The target was a DUF1828 domain-containing protein from Rhodospirillales.

Target sequence: MNGHQTETVGLRMVAEEVARTLAVATHAPEGSFIKTPLMYPGGSAVVVMIAQAPGGRYLVSDMGQAQDEADLMCAAPTFAHVAPRVAERNGVAFDRRAFFVVEVMREQLVGAVATIAGCSQEAVQITALKIAEARTNDAADLLYRRLAHVFTPARVARDAEIPGASTTRWHVTALVTVDGRPAVYDPVSSHPTAIAAAVTKYFDLAQLDTPPHRIAVVKSKAALGTRLGVIAGAARVVEDSVPDSTLERLARAA

Starting minibinder: MDELFYQLFRALRLGEPYEVKAEIVRRMAEEDPEIRREVDRIFAEDPDGLGEAIQTIFDYMFS

Predicted starting complex, target first:
Amino acid sequence: MNGHQTETVGLRMVAEEVARTLAVATHAPEGSFIKTPLMYPGGSAVVVMIAQAPGGRYLVSDMGQAQDEADLMCAAPTFAHVAPRVAERNGVAFDRRAFFVVEVMREQLVGAVATIAGCSQEAVQITALKIAEARTNDAADLLYRRLAHVFTPARVARDAEIPGASTTRWHVTALVTVDGRPAVYDPVSSHPTAIAAAVTKYFDLAQLDTPPHRIAVVKSKAALGTRLGVIAGAARVVEDSVPDSTLERLARAA
Amino acid sequence: MDELFYQLFRALRLGEPYEVKAEIVRRMAEEDPEIRREVDRIFAEDPDGLGEAIQTIFDYMFS
């Protein structure tokens, strides 16, 4: 059969090629390593080891890769709490900083690899979410305390809702009213999703007939990169290191 | 020991040189007499037996 010209590639052939490239195996004397299509939040692929054990059985492990990811995000204490629960839910072990199953039969290997990879990825994902939530809550608490000190607690509504021009009711960390004009303050992280959400809120608020002052408090303007200009088009952007008098002035500005 | 075992896993996953893996195994053998006995036995039979030594450590640590 002459295969020199193939004018079309059918869905069946494309799907077969995709399936073959989803995972890649490499080998060492100690075991084989499968690079799975799963990704940690940091962008690294999840790798699972298969090692041979006595009696025609296998050990399957993430080799502490999830632990390493958690260490890189400075989240080891959170991960230590999360990982055992993920392991228990999925019927695998977590011990010595690794997910693993032992005494795996050959016919069970595909499932074991998939389960270990899933546990490894999920534990890091949950850890990342918990850390992000804790850091957001800490920033909001600190910002509120600063504003309550500057304006007195009676002038600062914490976790307020304010309607935008779209009729959407937006959550703001703090709402301060000075001289009859509201000012909204939010901590905004450098994460692209947080920036996009803040910009959307600020543009909608800016469309009101009498827009509130909109103040985004960030850790570092440099960390925002090119997105600094996008936020600055919709709000005042200040670093959290500014003195309290600067925060007061922003609410009083004409 | 748990730290040394983690370092061994990292060295394997990252493809570190023989010398790095061998030093980790040596330190594990210093901390655990059973590992030391098995590693000494393996190297007595085959001076190039690091791979077998590491597999034996896996069997011991996860048994």

All structures and binding outcomes below are a model's in silico predictions, not measurements.

## Mutant 1: F58L

F58L replaced Phe58 in helix 4 of the starting design, which had no reliable pose from which to read contacts. Predicted binding was stronger, and the substitution was kept. Leu58 rested against target Met49 and Leu59, suggesting that this hydrophobic patch accommodated a branched aliphatic side chain better than a ring.

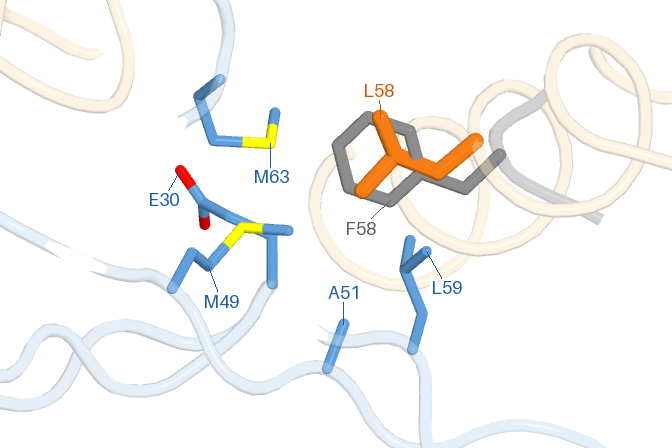
F58L near target Met49, Leu59 and Met63, with the old side chain gray, the new one orange and target residues blue. These views use one predicted model apiece and draw its polar contacts as dashes; some don't hold up in repeat predictions, and the text doesn't count them.

## Mutant 2: F5Y/L12Q

F5Y/L12Q changed two residues in helix 1: Phe5, which touched target Arg96, and Leu12, which touched target Glu30 and Phe33. The pair was computed to be highly unfavorable and was dropped. The binder could no longer be placed reliably. Both substitutions added polarity at packing positions, and either could have been responsible.

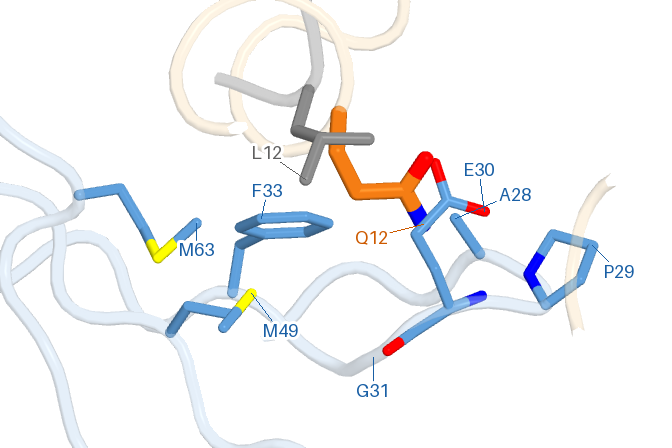
L12Q overlaid on the earlier pose, near target Glu30, Phe33 and Met49.

## Mutant 3: Y6K

Y6K removed a helix 1 tyrosine that lay against target Gly64, Gln67, Asp68 and Arg97 and hydrogen-bonded to Asp68 and Asp71. Predicted binding was about the same, so Tyr6 stayed. The lysine formed a salt bridge with target Asp71 but sat against the positive Arg97, while binder Asp2 and Glu3 lost their salt bridges. Gains and losses may have cancelled.

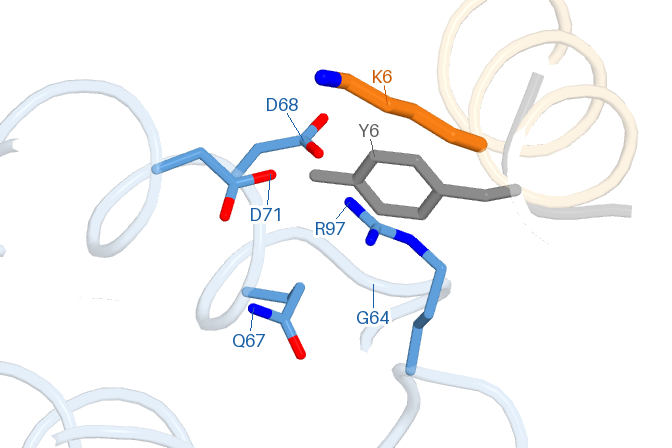
Y6K with target Asp68, Asp71 and Arg97.

## Mutant 4: G51R

In helix 4, G51R replaced a glycine that only grazed target Pro29 and Glu30. It was expected to leave affinity essentially unchanged and was not adopted. Arg51 packed against target Pro29 and binder Phe62 reached target Val102, but binder Tyr6, Leu12 and Gln55 each lost an interaction, probably offsetting any benefit.

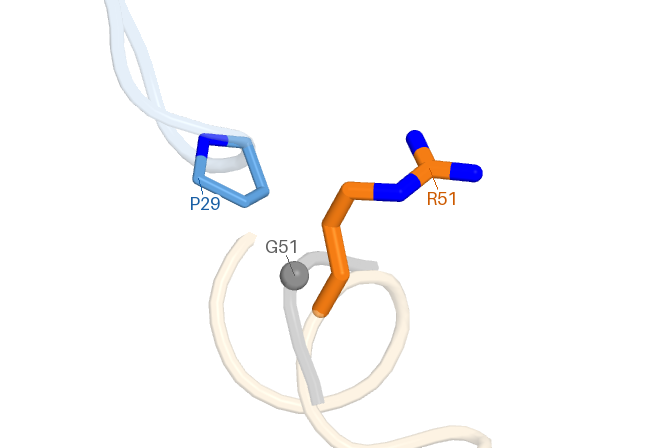
G51R beside target Pro29.

## Mutant 5: L58P

L58P put proline in helix 4, where leucine had met target Met49 and Leu59. Predicted binding was far weaker than for the best design so far, and Leu58 remained. No dependable pose emerged. Proline lacks a backbone amide hydrogen, so it probably disturbed the helix as well as the packing.

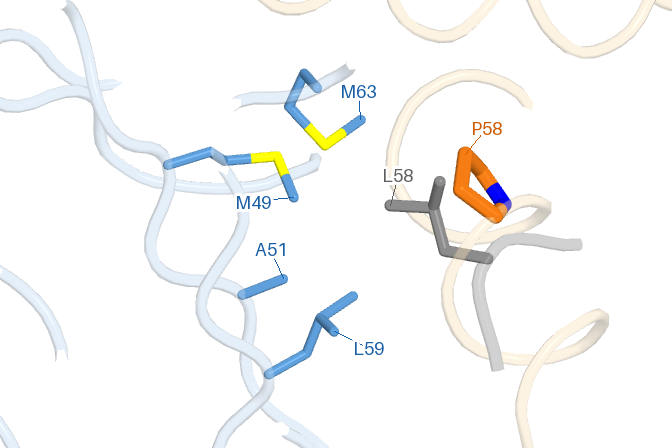
L58P overlaid on the earlier pose, near target Met49 and Leu59.

## Mutant 6: L58Y

L58Y exchanged the same leucine, in contact with target Met49 and Leu59, for tyrosine. This was expected to reduce affinity greatly and was rejected. As with the original phenylalanine, the binder's placement was uncertain, consistent with a site too tight for an aromatic ring.

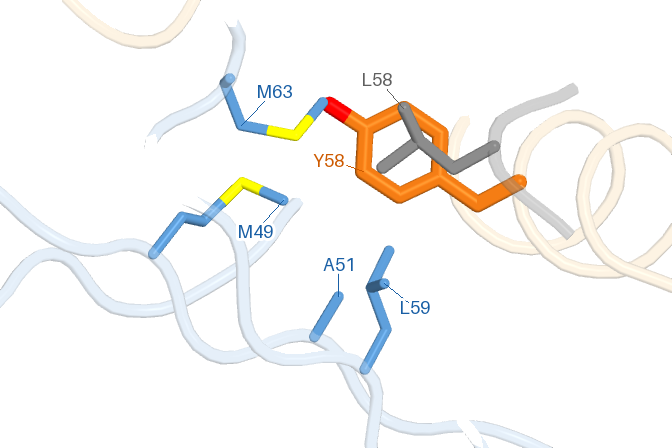
L58Y with target Met49, Ala51, Leu59 and Met63.

## Mutant 7: M61D

M61D altered a helix 4 methionine that leaned on target Arg96 and hydrogen-bonded to it through the binder backbone. The substitution was computed to be strongly unfavorable, so Met61 was retained. There was no trustworthy pose. Although aspartate can pair with arginine, its short, charged side chain may have been a poor replacement for methionine's packing and helix support.

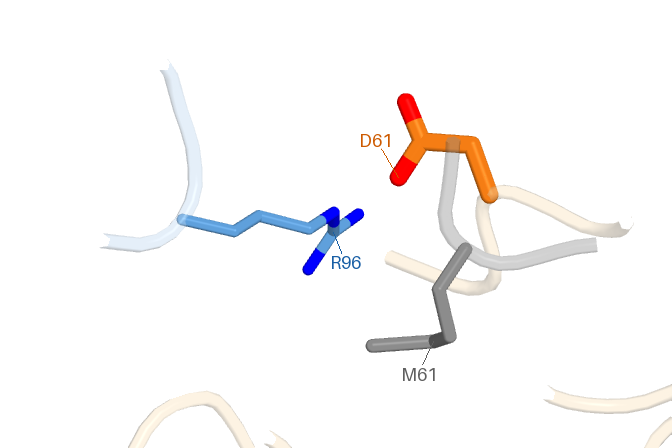
M61D overlaid on the earlier pose, beside target Arg96.

## Mutant 8: I54Y

I54Y enlarged a helix 4 residue that lay against target Glu30. Predicted binding was weaker, and the mutant was set aside. The model did not settle on a pose, perhaps because the ring could not fit where the compact isoleucine had.

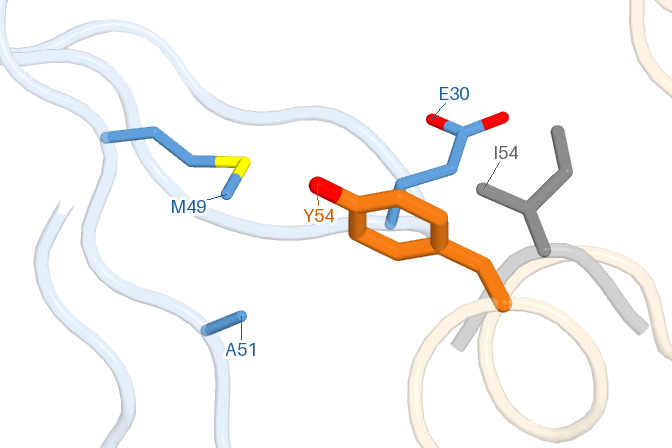
I54Y with target Glu30, Met49 and Ala51.

## Mutant 9: D59Y

D59Y replaced a helix 4 aspartate that made only marginal contact with target Pro54. It was expected to enhance affinity and joined F58L in the best design so far. Tyr59 lay against target Ala53 and Pro54 and hydrogen-bonded to Glu103. Covering this little-used surface apparently outweighed the loss of packing between binder Tyr6 and target Asp68.

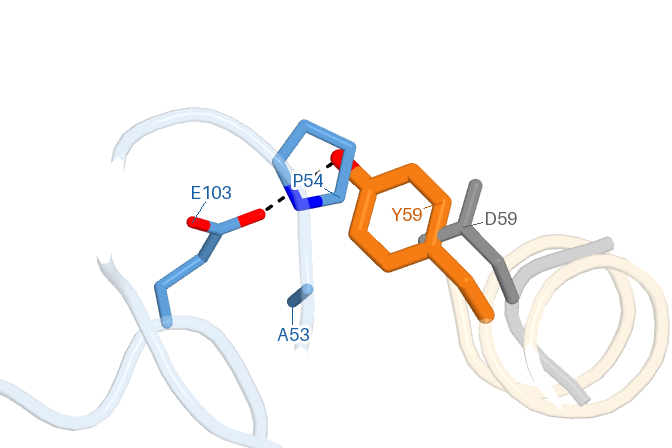
D59Y with target Ala53, Pro54 and Glu103.

## Mutant 10: G51N/L58A

G51N/L58A combined two changes in helix 4. Gly51 had brushed target Pro29 and Glu30, while Leu58 by now touched target Met49, Leu59 and Met63. Predicted binding was much weaker, and neither substitution was kept. The complex had no well-defined arrangement. Since position 51 had tolerated arginine, lost hydrophobic bulk at 58 was the likelier cause, though it was not isolated.

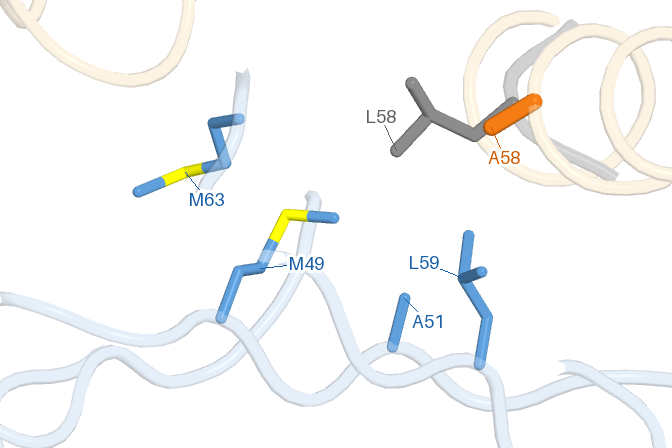
L58A with target Met49, Leu59 and Met63.

## Mutant 11: D2E/F9M

In helix 1, D2E/F9M changed Asp2, salt-bridged to target Arg96, and Phe9, seated against target Met63 and Ala98. The pair was computed to be highly favorable, and both substitutions were carried forward. Glu2 and Met9 kept the same partners, while binder Leu12 gained contact with target Met49 and binder Phe62 with target Met63. A flexible methionine or a longer acid may have let the helices settle more snugly, but their contributions could not be separated.

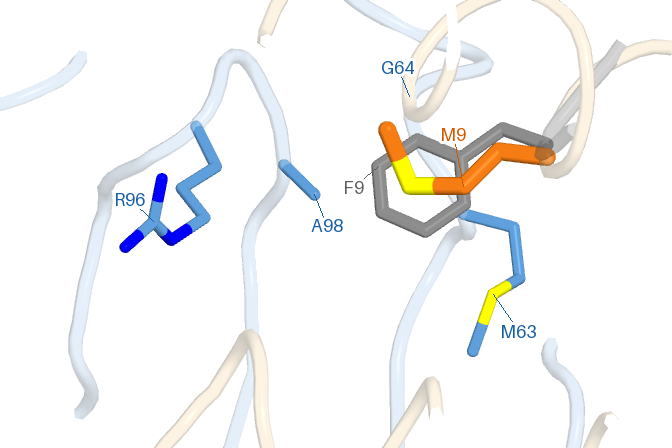
F9M with target Met63 and Ala98.

## Mutant 12: Y6K/Q55Y

Y6K/Q55Y involved helices 1 and 4. Tyr6 had touched target Gln67 and Arg97 and hydrogen-bonded to Asp68, while Gln55 had touched target Glu30 and hydrogen-bonded to the Pro29 backbone. The combination was expected to reduce affinity sharply and was discarded.

Lys6 sat against the like-charged target Arg97, and Tyr55 lay across target Ala51 through Pro54 and Leu59. The old hydrogen bonds were gone, as were the salt bridge from binder Glu3 and some packing by Met9 and Tyr59, although Tyr59 reached target Val102. Y6K alone had been neutral in an earlier background, which pointed tentatively to Q55Y or to the combination.

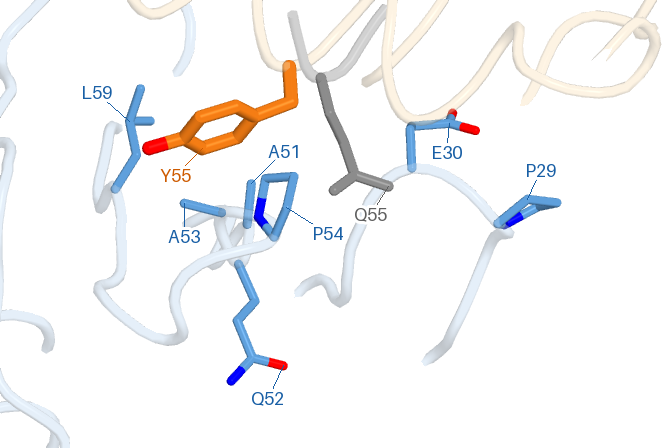
Q55Y with target Pro29, Glu30, Ala51 through Pro54, and Leu59.

## Mutant 13: L12F

L12F introduced a ring in helix 1, where leucine contacted target Glu30 and Met49. Against the best design so far, predicted binding was far weaker, so Leu12 stayed. The binder had no convincing placement, suggesting that size and shape mattered here as well as hydrophobicity.

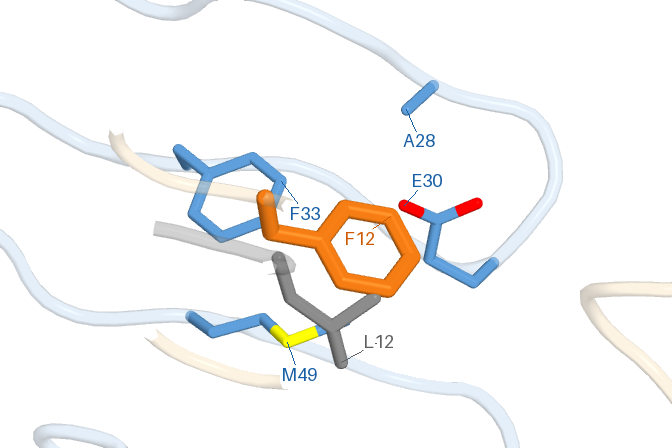
L12F overlaid on the earlier pose, near target Glu30, Phe33 and Met49.

## Mutant 14: E3D

E3D shortened the helix 1 acid that paired with target Arg97. The change was computed to be roughly neutral and was not taken up. Asp3 preserved the salt bridge, and binder Gln55 added a hydrogen bond to the target Glu30 backbone. Either acid seemed long enough to reach the arginine.

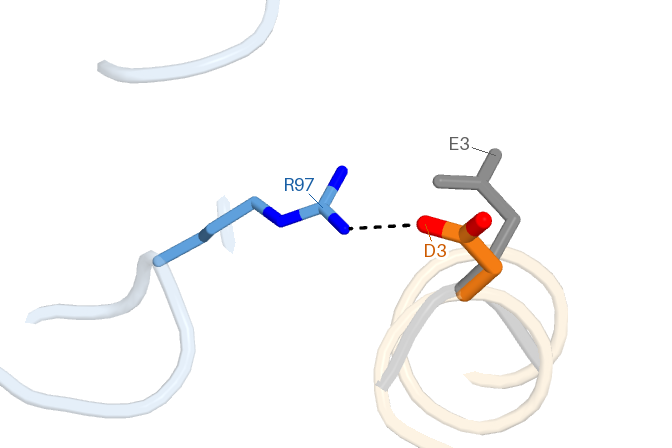
E3D beside target Arg97.

## Mutant 15: F62L

F62L removed a helix 4 ring that spanned target Leu59, Ser61, Met63, Ala98 and Phe100. It was expected to reduce affinity, and Phe62 was retained. Leucine reached only target Leu59 and Phe100, so it was probably too small for this broad, mostly nonpolar surface.

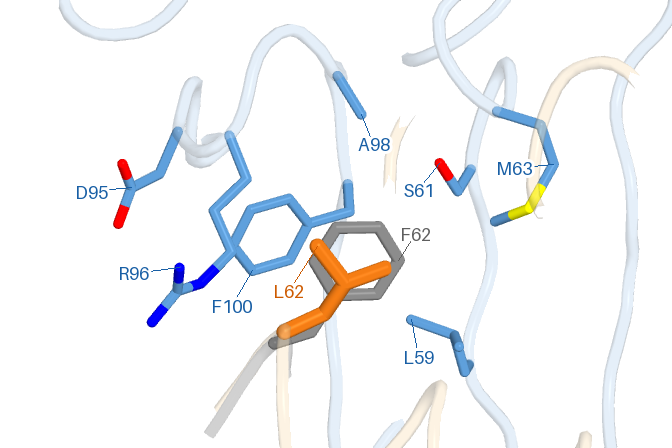
F62L with target Leu59, Ser61, Met63, Ala98 and Phe100.

## Mutant 16: L12R

L12R placed a positive charge in helix 1, where leucine touched target Glu30 and Met49. The substitution was computed to be very unfavorable and was dropped. No reliable pose remained. The cost of fitting a long, charged side chain into a largely hydrophobic site likely exceeded any attraction to target Glu30.

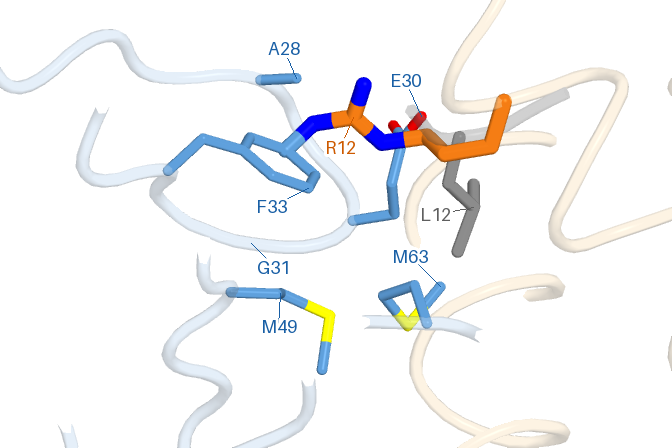
L12R overlaid on the earlier pose, near target Glu30, Phe33 and Met49.

## The best design and what the predictions favored

The best design overall was mutant 11, carrying D2E/F9M/F58L/D59Y. Its predicted binding was far stronger than that of the start, and its interface was modelled with confidence.

Final sequence: MEELFYQLMRALRLGEPYEVKAEIVRRMAEEDPEIRREVDRIFAEDPDGLGEAIQTILYYMFS

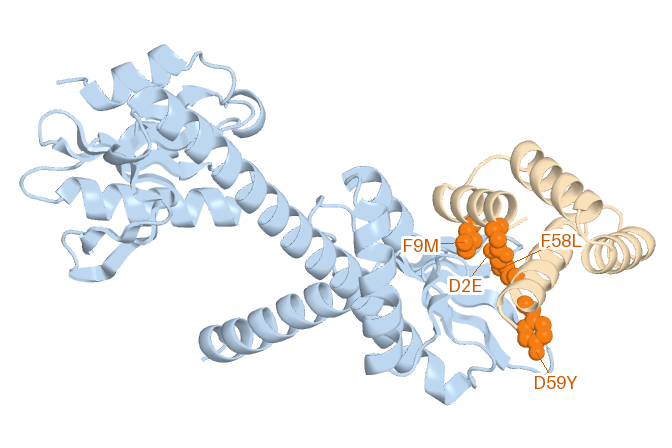
The final complex, with the target pale blue, the binder pale orange and side chains that differ from the start as orange spheres.

The predictions favored a closely fitted hydrophobic core, presented by binder helices 1 and 4 to target Met49, Leu59, Met63, Ala98 and Phe100. On the binder, leucine was the best residue tried at 12 and 58, and isoleucine was preferred to tyrosine at 54. Rings suited two other positions: Phe62 covered a broad patch, and Tyr59 combined packing with a hydrogen bond to target Glu103. Met9 and Glu2 were favored as a pair.

Around the core, the modelled binder matched the target's charges. Acids at 2 and 3 paired with target Arg96 and Arg97, with either length tolerated at 3, while binder Phe5 and Met61 lay against target Arg96. Binder Tyr6 and Gln55 hydrogen-bonded to target Asp68 and the Pro29 backbone, respectively. Salt bridges also linked binder Arg10 and Arg13 to target Asp68, and binder Lys21 to target Glu30, though these positions were never varied.

The predictions argued against rings at binder positions 12, 54 and 58, arginine at 12, proline at 58, aspartate at 61 and leucine at 62. On the less direct evidence of double mutants, they also disfavored adding polarity at 5 and 12, shrinking 58, and giving up the hydrogen bonds at 6 and 55 together.